Designing a minibinder against the acetyltransferase YiaC

The site on peptidyl-lysine N-acetyltransferase YiaC from Methanimicrococcus poses a mixed chemical problem. Acidic and basic side chains lie beside aromatic and aliphatic ones, so a binder has to cover greasy surface without leaving charges buried and unpaired. The starting design, a 93-residue minibinder, approaches it with arginine-rich helices and a glycine-rich tail. All structures and effects on binding here are computed estimates, untested by experiment.

Target sequence: MRNILPIMIEKANPDEMNEIAELWLKTNLTGQIFIPETYWKNRLKDVKKMLPDSDIYVFKENSKIYGFIGIVENRYVAGLFTDQKSQGKGIGKQLVEFCQKKYDYLELDVYVKNTRAVNFYLKNGFVVDSEKTDDETGEPEYRMRWKK

Starting binder: MMTVDELLDELRRLFDEEAFDELFAFIDRVFDDYEDEDFRRFLRAVRRLVLAALDRYGRSEDDAERARRYRRLARRVGLAAFGPGGGGAAAAN

A model of the two together, with the target as the first chain:
């Protein structure tokens, strides 16, 4: 056991997709309150359908998922979500660092009003690349990127 | 019902023509009618085309409507994340 760290982060199993989708819904409903709740609920079906084509990495403790990060096309961070009760435990940083070891380039969009997420990505080596308005919500978004 | 290869051919045609309204409708039908690996092959192909188009046109101020159309496609296929602001509400730790 010497020099072996516990593996807290692993690729999601296909049978975990419903749990991941529920975490996705819960975290957006509580963390993006400037977006109507119906927006998230109406998209749950399509999100569930798209999840299997993502590289999804989960943070697990005692067989429960407390966070996940999804990567699409080996470059786009489609989502990074941590359970609200587990926030402040560095789960998000561990998930991002895991992906920064696997990928040479990452990019994402984040709402300008989600200042906590913007500051998190800045602290983890991402830079703001541009700003655009999300046509569906009317909310401004940053495009952010990171390069190894 | 089209085979996935026929779907990919039609996708490429609509994309090359920039037939955006027809392309959105086509994508919606595939979301409704296809499952599992056939859907995933289609989704992968759309995402690759959209990423290439975003890299080429996504910052164009001279053709803002084209850029807007490709950004809408990106959102439709999950490149604007599993929802708007793909960096997630819970990214703060």
């Amino acid at each position: 056991m010497r020099n072996i760290l516990p593996i807290m982060i692993e690729k999601a199993n296909p049978d975990e997709m419903n749990e991941i989708a529920e975490l996705w819904l819960k975290t957006n409903l509580t963390g993006q309150i400037f977006i109507p709740e119906t927006y998230w609920k109406n998209r749950l079906k399509d999100v569930k359908k798209m999840l299997p084509d993502s590289d999804i990495y989960v943070f697990k403790e005692n067989s429960k998922i407390y966070g996940f990060i999804g990567i699409v096309e080996n470059r786009y961070v489609a989502g990074l979500f941590t359970d609200q009760k587990s926030q402040g435990k560095g789960i998000g940083k561990q998930l991002v660092e895991f992906c920064q070891k696997k990928y040479d380039y990452l990019e994402l969009d984040v709402y300008v009003k989600n200042t906590r997420a913007v500051n998190f990505y800045l602290k983890n080596g991402f830079v703001v690349d541009s700003e655009k308005t999300d046509d569906e919500t009317g909310e401004p978004e940053y495009r952010m990127r990171w390069k190894k | 019902m089209m085979t996935v290869d026929e779907l990919l051919d039609e996708l490429r045609r609509l994309f090359d023509e920039e037939a955006f309204d027809e392309l959105f409708a086509f994508i919606d039908r595939v979301f409704d009618d296809y499952e599992d690996e056939d859907f995933r092959r289609f989704l992968r192909a759309v995402r690759r085309l959209v990423l290439a188009a975003l890299d080429r046109y996504g910052r164009s101020e001279d053709d803002a409507e084209r850029a807007r159309r490709y950004r809408r496609l990106a959102r439709r296929v999950g490149l604007a994340a599993f929802g708007p602001g793909g960096g997630g509400a819970a990214a703060a730790n």

Each candidate mutates the incumbent, the best design so far, and is compared with it. Mutated positions always belong to the binder.

Candidate 1. Y34->F changes a loop residue whose backbone hydrogen-bonds to target K49, and R44->A removes a helix 3 salt bridge to target D53. With these mutations, the binder is expected to bind about as tightly, and the incumbent stays. F34 keeps the backbone bond, which needs no hydroxyl, while A44 only grazes target D53 and E73. The bridge seems dispensable, perhaps because binder R47 also pairs with D53.

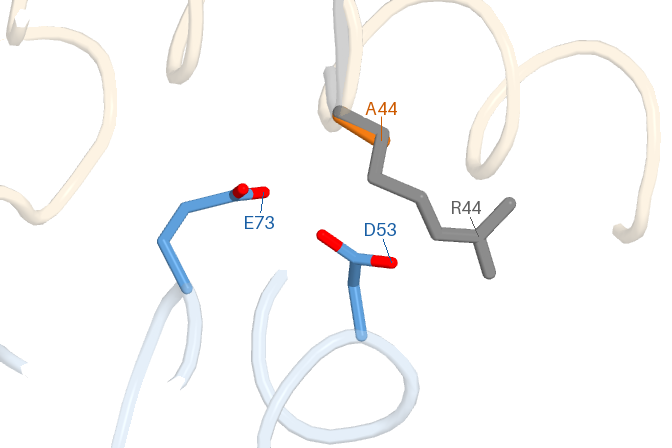
R44->A beside target D53 and E73, with the old side chain gray, the new one orange and target residues blue. Here and below, any dashes link polar atoms that lie close in one sampled model; the description keeps to bonds found in a majority of the models.

Candidate 2. F39->R replaces a helix 3 ring lying against target K49 and M50, and R59->D reverses a loop charge paired with target D129. The mutant looks like a step backward in predicted binding and is dropped. R39 pairs with target D53 and D59 with target K132, but binder Y34 and E35 lose their links to K49. New salt bridges apparently fail to repay the lost contacts, though either mutation could be responsible.

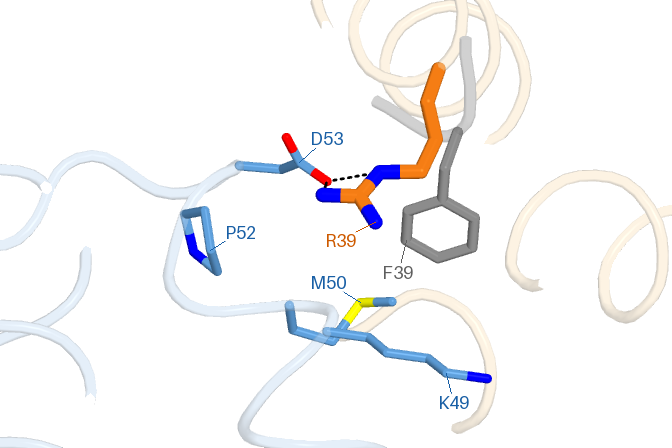
F39->R with target K49, M50, P52 and D53.

Candidate 3. L43->V shortens a helix 3 side chain resting on target M50. In silico, the variant's affinity is on par with the incumbent's, so L43 stays. Valine makes no steady target contact, while the binder's tail picks up contacts with target D134 and F81. Either the leucine contributes little or those gains offset its loss.

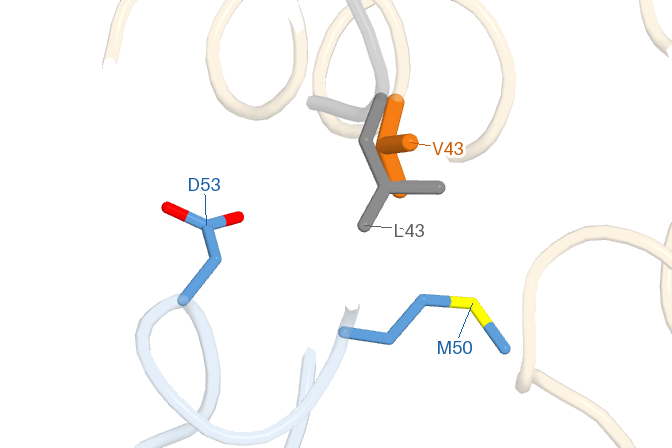
L43->V near target M50 and D53.

Candidate 4. L79->F and F82->M both alter the tail. L79 touches target V72 and Y76, while F82 fills a pocket lined by target W24, V47, L51, F68, G70, A78 and G79. With both mutations, the binder is expected to bind more tightly, and it becomes the incumbent. F79 keeps the leucine's partners, and M82 retains only part of the pocket, including L51 and A78. Binder R47 gains a hydrogen bond to the backbone of target D53, and binder G85 one to that of target V110. A broader ring at 79 or a more flexible chain at 82 may seat the tail better, but their effects cannot be separated.

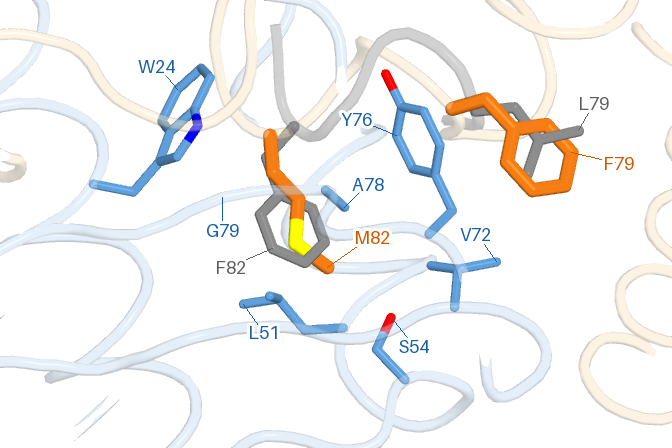
F82->M and L79->F among target W24, L51, V72, Y76 and A78.

Candidate 5. A81->W enlarges a tail residue that only brushes target W24, V47 and M50. Honestly, the predicted effect looks like a wash, and the mutation is not kept. The indole reaches target L51, F68, G70 and A78 and hydrogen-bonds to target S54. Meanwhile binder M82 loses A78 and binder F79 loses its backbone bond to target Y76, so tryptophan may simply trade contacts with its neighbors.

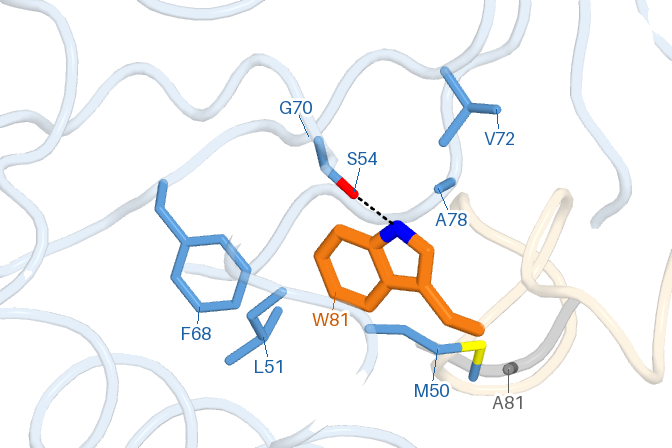
A81->W with target L51, S54, F68, G70 and A78.

Candidate 6. F39->N removes the ring against target K49, and R59->Q neutralizes a residue now only skimming target D129. Computed affinity declines sharply, and the incumbent stands. N39 hardly reaches K49, Q59 has no steady partner, and binder F31 loses target D46. As in candidate 2, a polar residue at 39 accompanies that loss at F31, suggesting that the rings support each other. Position 59 changes both times, however, so it may share the blame.

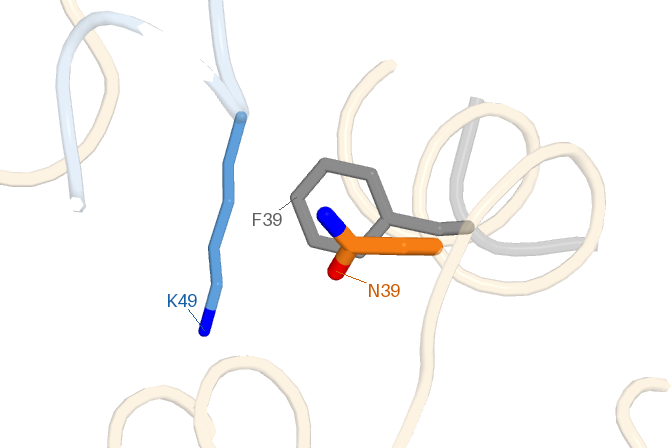
F39->N beside target K49.

Candidate 7. E17->D shortens a helix 1 residue with no steady target contact. P84->R replaces a tail proline that lies against target W40 and Y111 and bonds through its backbone to target Q32. With this pair, the binder is expected to bind about as tightly, and neither is kept. D17 remains uninvolved, while R84 gives up W40, hydrogen-bonds to target Y39 and forms salt bridges with target D134 and E136. The cost of desolvating and ordering an arginine may cancel those gains.

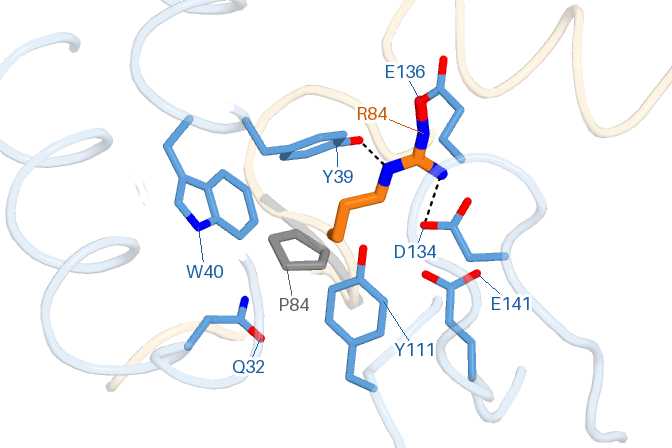
P84->R among target Q32, Y39, W40, Y111, D134 and E136.

Candidate 8. R47->V removes a helix 3 arginine that grips the side chain and backbone of target D53 and touches target V72 and E73. M82->P replaces the methionine against target L51 and A78, whose backbone bonds to target W24. The mutant looks like a large step backward in modeled binding and is discarded. V47 retains only E73, and P82 has no steady contact. Valine cannot replace arginine's polar bonds, and proline restricts the backbone and lacks an amide hydrogen, so either could be costly.

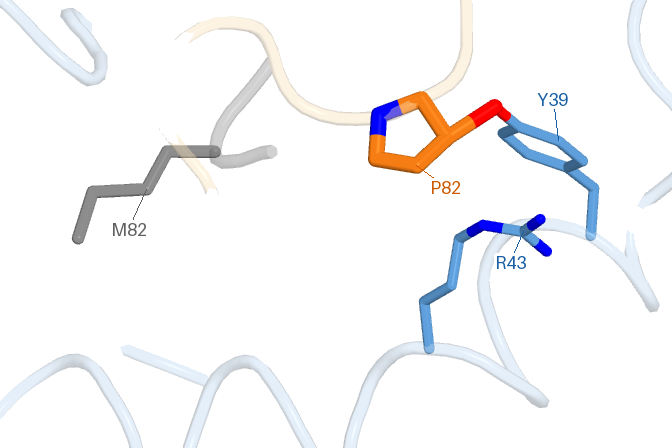
M82->P near target Y39 and R43, with the old binder laid onto the new pose.

Candidate 9. G83->S and G85->M add side chains to the tail. G83 has only glancing contacts, including target W24 and W40, while G85 makes backbone hydrogen bonds with target D109 and V110. In silico, affinity improves, and this variant becomes the incumbent. The pose shifts: S83 hydrogen-bonds to target Y121, binder A81 settles against D109 and V110, and M85 trades its backbone bonds for light contact around target L80, A117 and F120. Replacing glycines may limit the tail's freedom and favor this arrangement, but neither mutation can take sole credit.

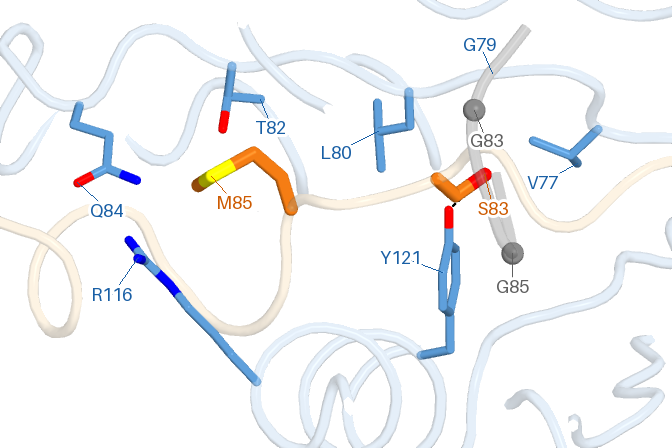
G85->M and G83->S near target L80, T82, R116 and Y121, with the old binder laid onto the new pose.

Candidate 10. R72->Y changes a helix 4 residue without a steady partner, and G86->F enlarges a tail residue grazing target R116 and F120. With these mutations, the binder is expected to bind less tightly, so both are dropped. Y72 meets target E136, and F86 enters the pocket at target W24, F68, A78 and G79. The pose moves again, and binder S83 loses its bond to target Y121. Filling the pocket from here may pull the tail out of a better arrangement.

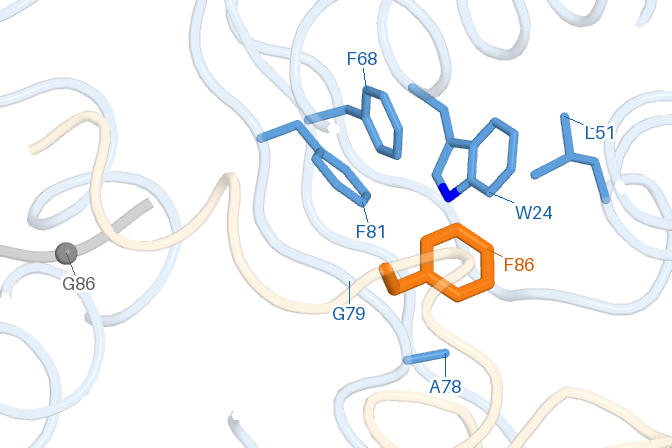
G86->F among target W24, F68, A78 and G79, with the old binder laid onto the new pose.

Candidate 11. R48->N removes a helix 3 salt bridge to target E73, and F79->V shrinks the ring against target V72 and Y76. The prediction looks like a major step backward, and the incumbent stays. N48 still hydrogen-bonds to E73, but V79 no longer reaches V72. In the shifted pose, binder A81 leaves target D109 and V110, and binder D55 comes close to the like charge of target E107. Both shorter side chains plausibly loosen the fit.

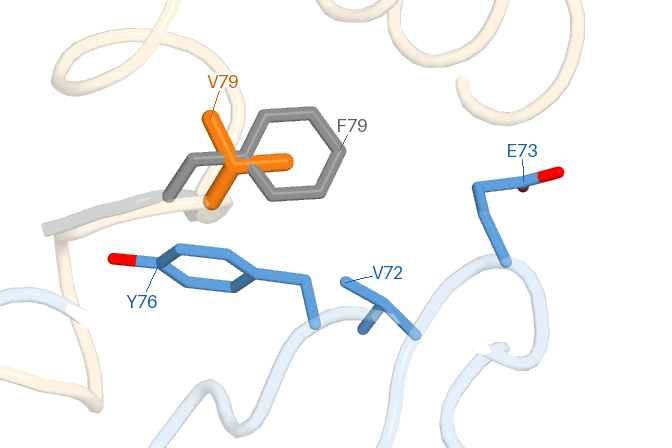
F79->V with target V72, E73 and Y76.

Candidate 12. R40->L replaces a helix 3 arginine that rests on target P52 without forming a salt bridge. Computed affinity improves, and the variant takes over as incumbent. L40 keeps the P52 contact, while binder R68 and R75 lose some packing against target D135 and D134, respectively. The contacts alone do not explain the gain. Leucine may cover the nonpolar proline ring without the cost of holding an unpaired charge there.

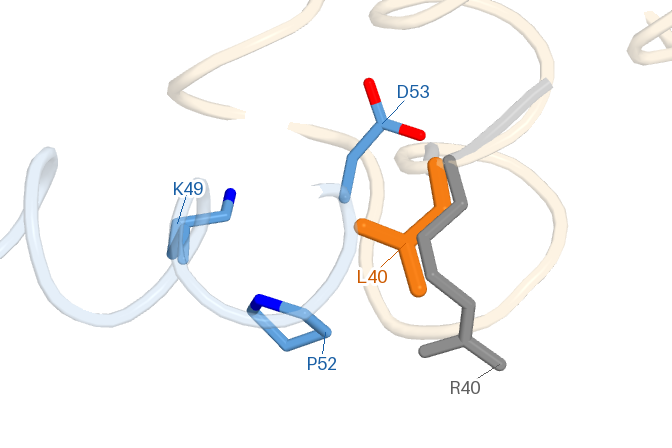
R40->L beside target K49, P52 and D53.

Candidate 13. F79->Y adds a hydroxyl to the ring on target V72 and Y76, and A80->R enlarges a tail residue whose backbone bonds to Y76. With the pair, the binder is expected to bind less tightly, and neither is carried forward. Y79 additionally touches target E73, and R80 pairs with target E141. However, binder R48 loses packing against E73, and binder A81 slips off target V110 and Y111. The larger, more polar residues may displace their neighbors.

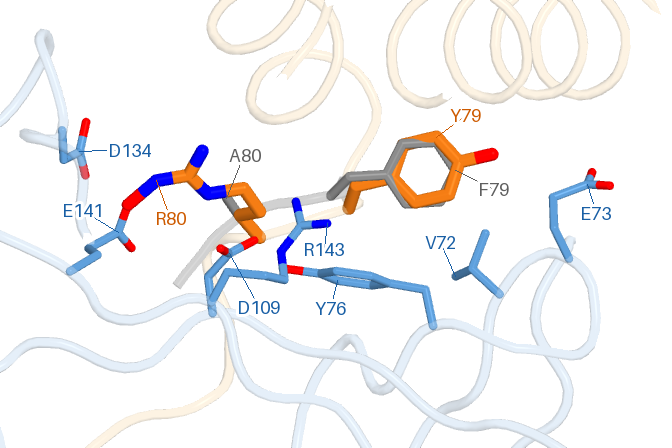
F79->Y and A80->R with target V72, E73, Y76 and E141.

Candidate 14. P84->N changes the proline now touching target T27, and N93->Q lengthens the terminal residue, which skims target N28 and Q32. Honestly, this looks like a wash for predicted binding, so the incumbent remains. N84 makes only faint contacts, including target L80 and F81, and Q93 makes no steady ones. Together with candidate 7, this suggests that position 84 tolerates quite different side chains.

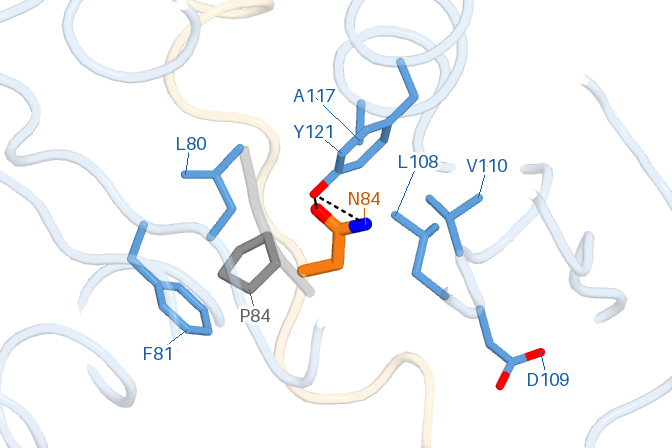
P84->N near target L80, F81, D109, V110 and Y121.

Candidate 15. F31->P replaces a helix 2 residue that covers target D46 and M50 and bonds through its backbone to target K49. R44->K swaps the base paired with target D53. In silico, affinity falls far below the incumbent's, and the variant is rejected. No reliable pose emerges, so new contacts cannot be assigned. Proline is the likelier culprit: it removes the ring and can break the helix, whereas position 44 accepts even alanine in candidate 1.

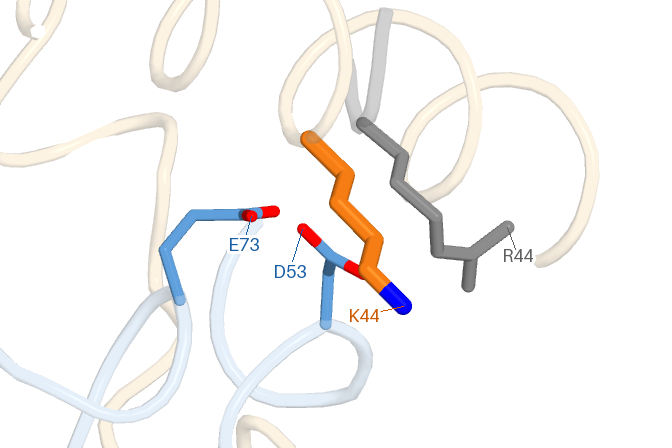
R44->K by target D53 and E73, with the variant laid onto the earlier design's pose.

Candidate 16. R47->L removes the arginine holding target D53 and touching target V72, and A89->R enlarges a tail residue that just brushes target Q84. With these mutations, the binder is expected to bind far less tightly, and they are dropped. The modeled placement is too uncertain to read contacts from. As in candidate 8, a nonpolar residue at 47 cannot bond to D53, a plausible shared cause, although both candidates carry a second mutation.

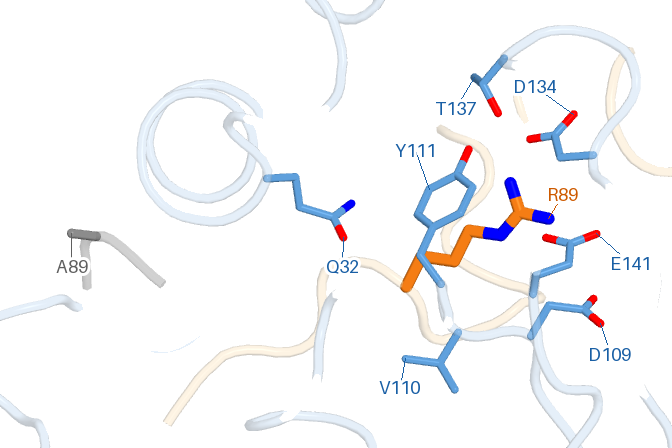
A89->R near target Q32, D109, Y111, D134 and E141, with the variant laid onto the earlier design's pose.

The best design overall is candidate 12, which carries R40->L, L79->F, F82->M, G83->S and G85->M. It has a confidently modeled interface and is predicted to bind far better than the start.

Final binder: MMTVDELLDELRRLFDEEAFDELFAFIDRVFDDYEDEDFLRFLRAVRRLVLAALDRYGRSEDDAERARRYRRLARRVGFAAMSPMGGGAAAAN

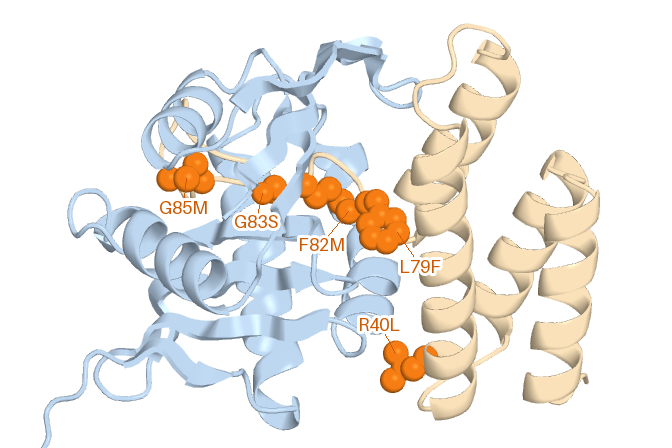
The whole final complex, with the target pale blue, the binder pale orange and side chains that differ from the start as orange spheres.

For this target, the predictions favor nonpolar side chains along the stretch from target D46 to P52, supplied by binder F31, F39 and L40. They also favor arginine at binder 47, bonding to both the side chain and backbone of target D53, and probably at binder 48, opposite target E73. Only the leucine at 40 is an improvement isolated by a single mutation; the other preferences are inferred from pairs.

In the binder's tail, the favored arrangement has phenylalanine at 79 on target V72 and Y76, and alanine at 81 against target D109, V110 and Y111. Methionine at 82 ends up against target W24 and W40, serine at 83 bonds to target Y121, and methionine at 85 lies on target L80, A117 and F120. Binder positions 34, 43, 44 and 84 appear more forgiving.

The predictions argue against proline at binder 31 or 82, polar residues at 39, aliphatic ones at 47, and valine or tyrosine at 79. They give little reason to add salt bridges or bulky pocket-filling rings at the expense of contacts the binder already makes.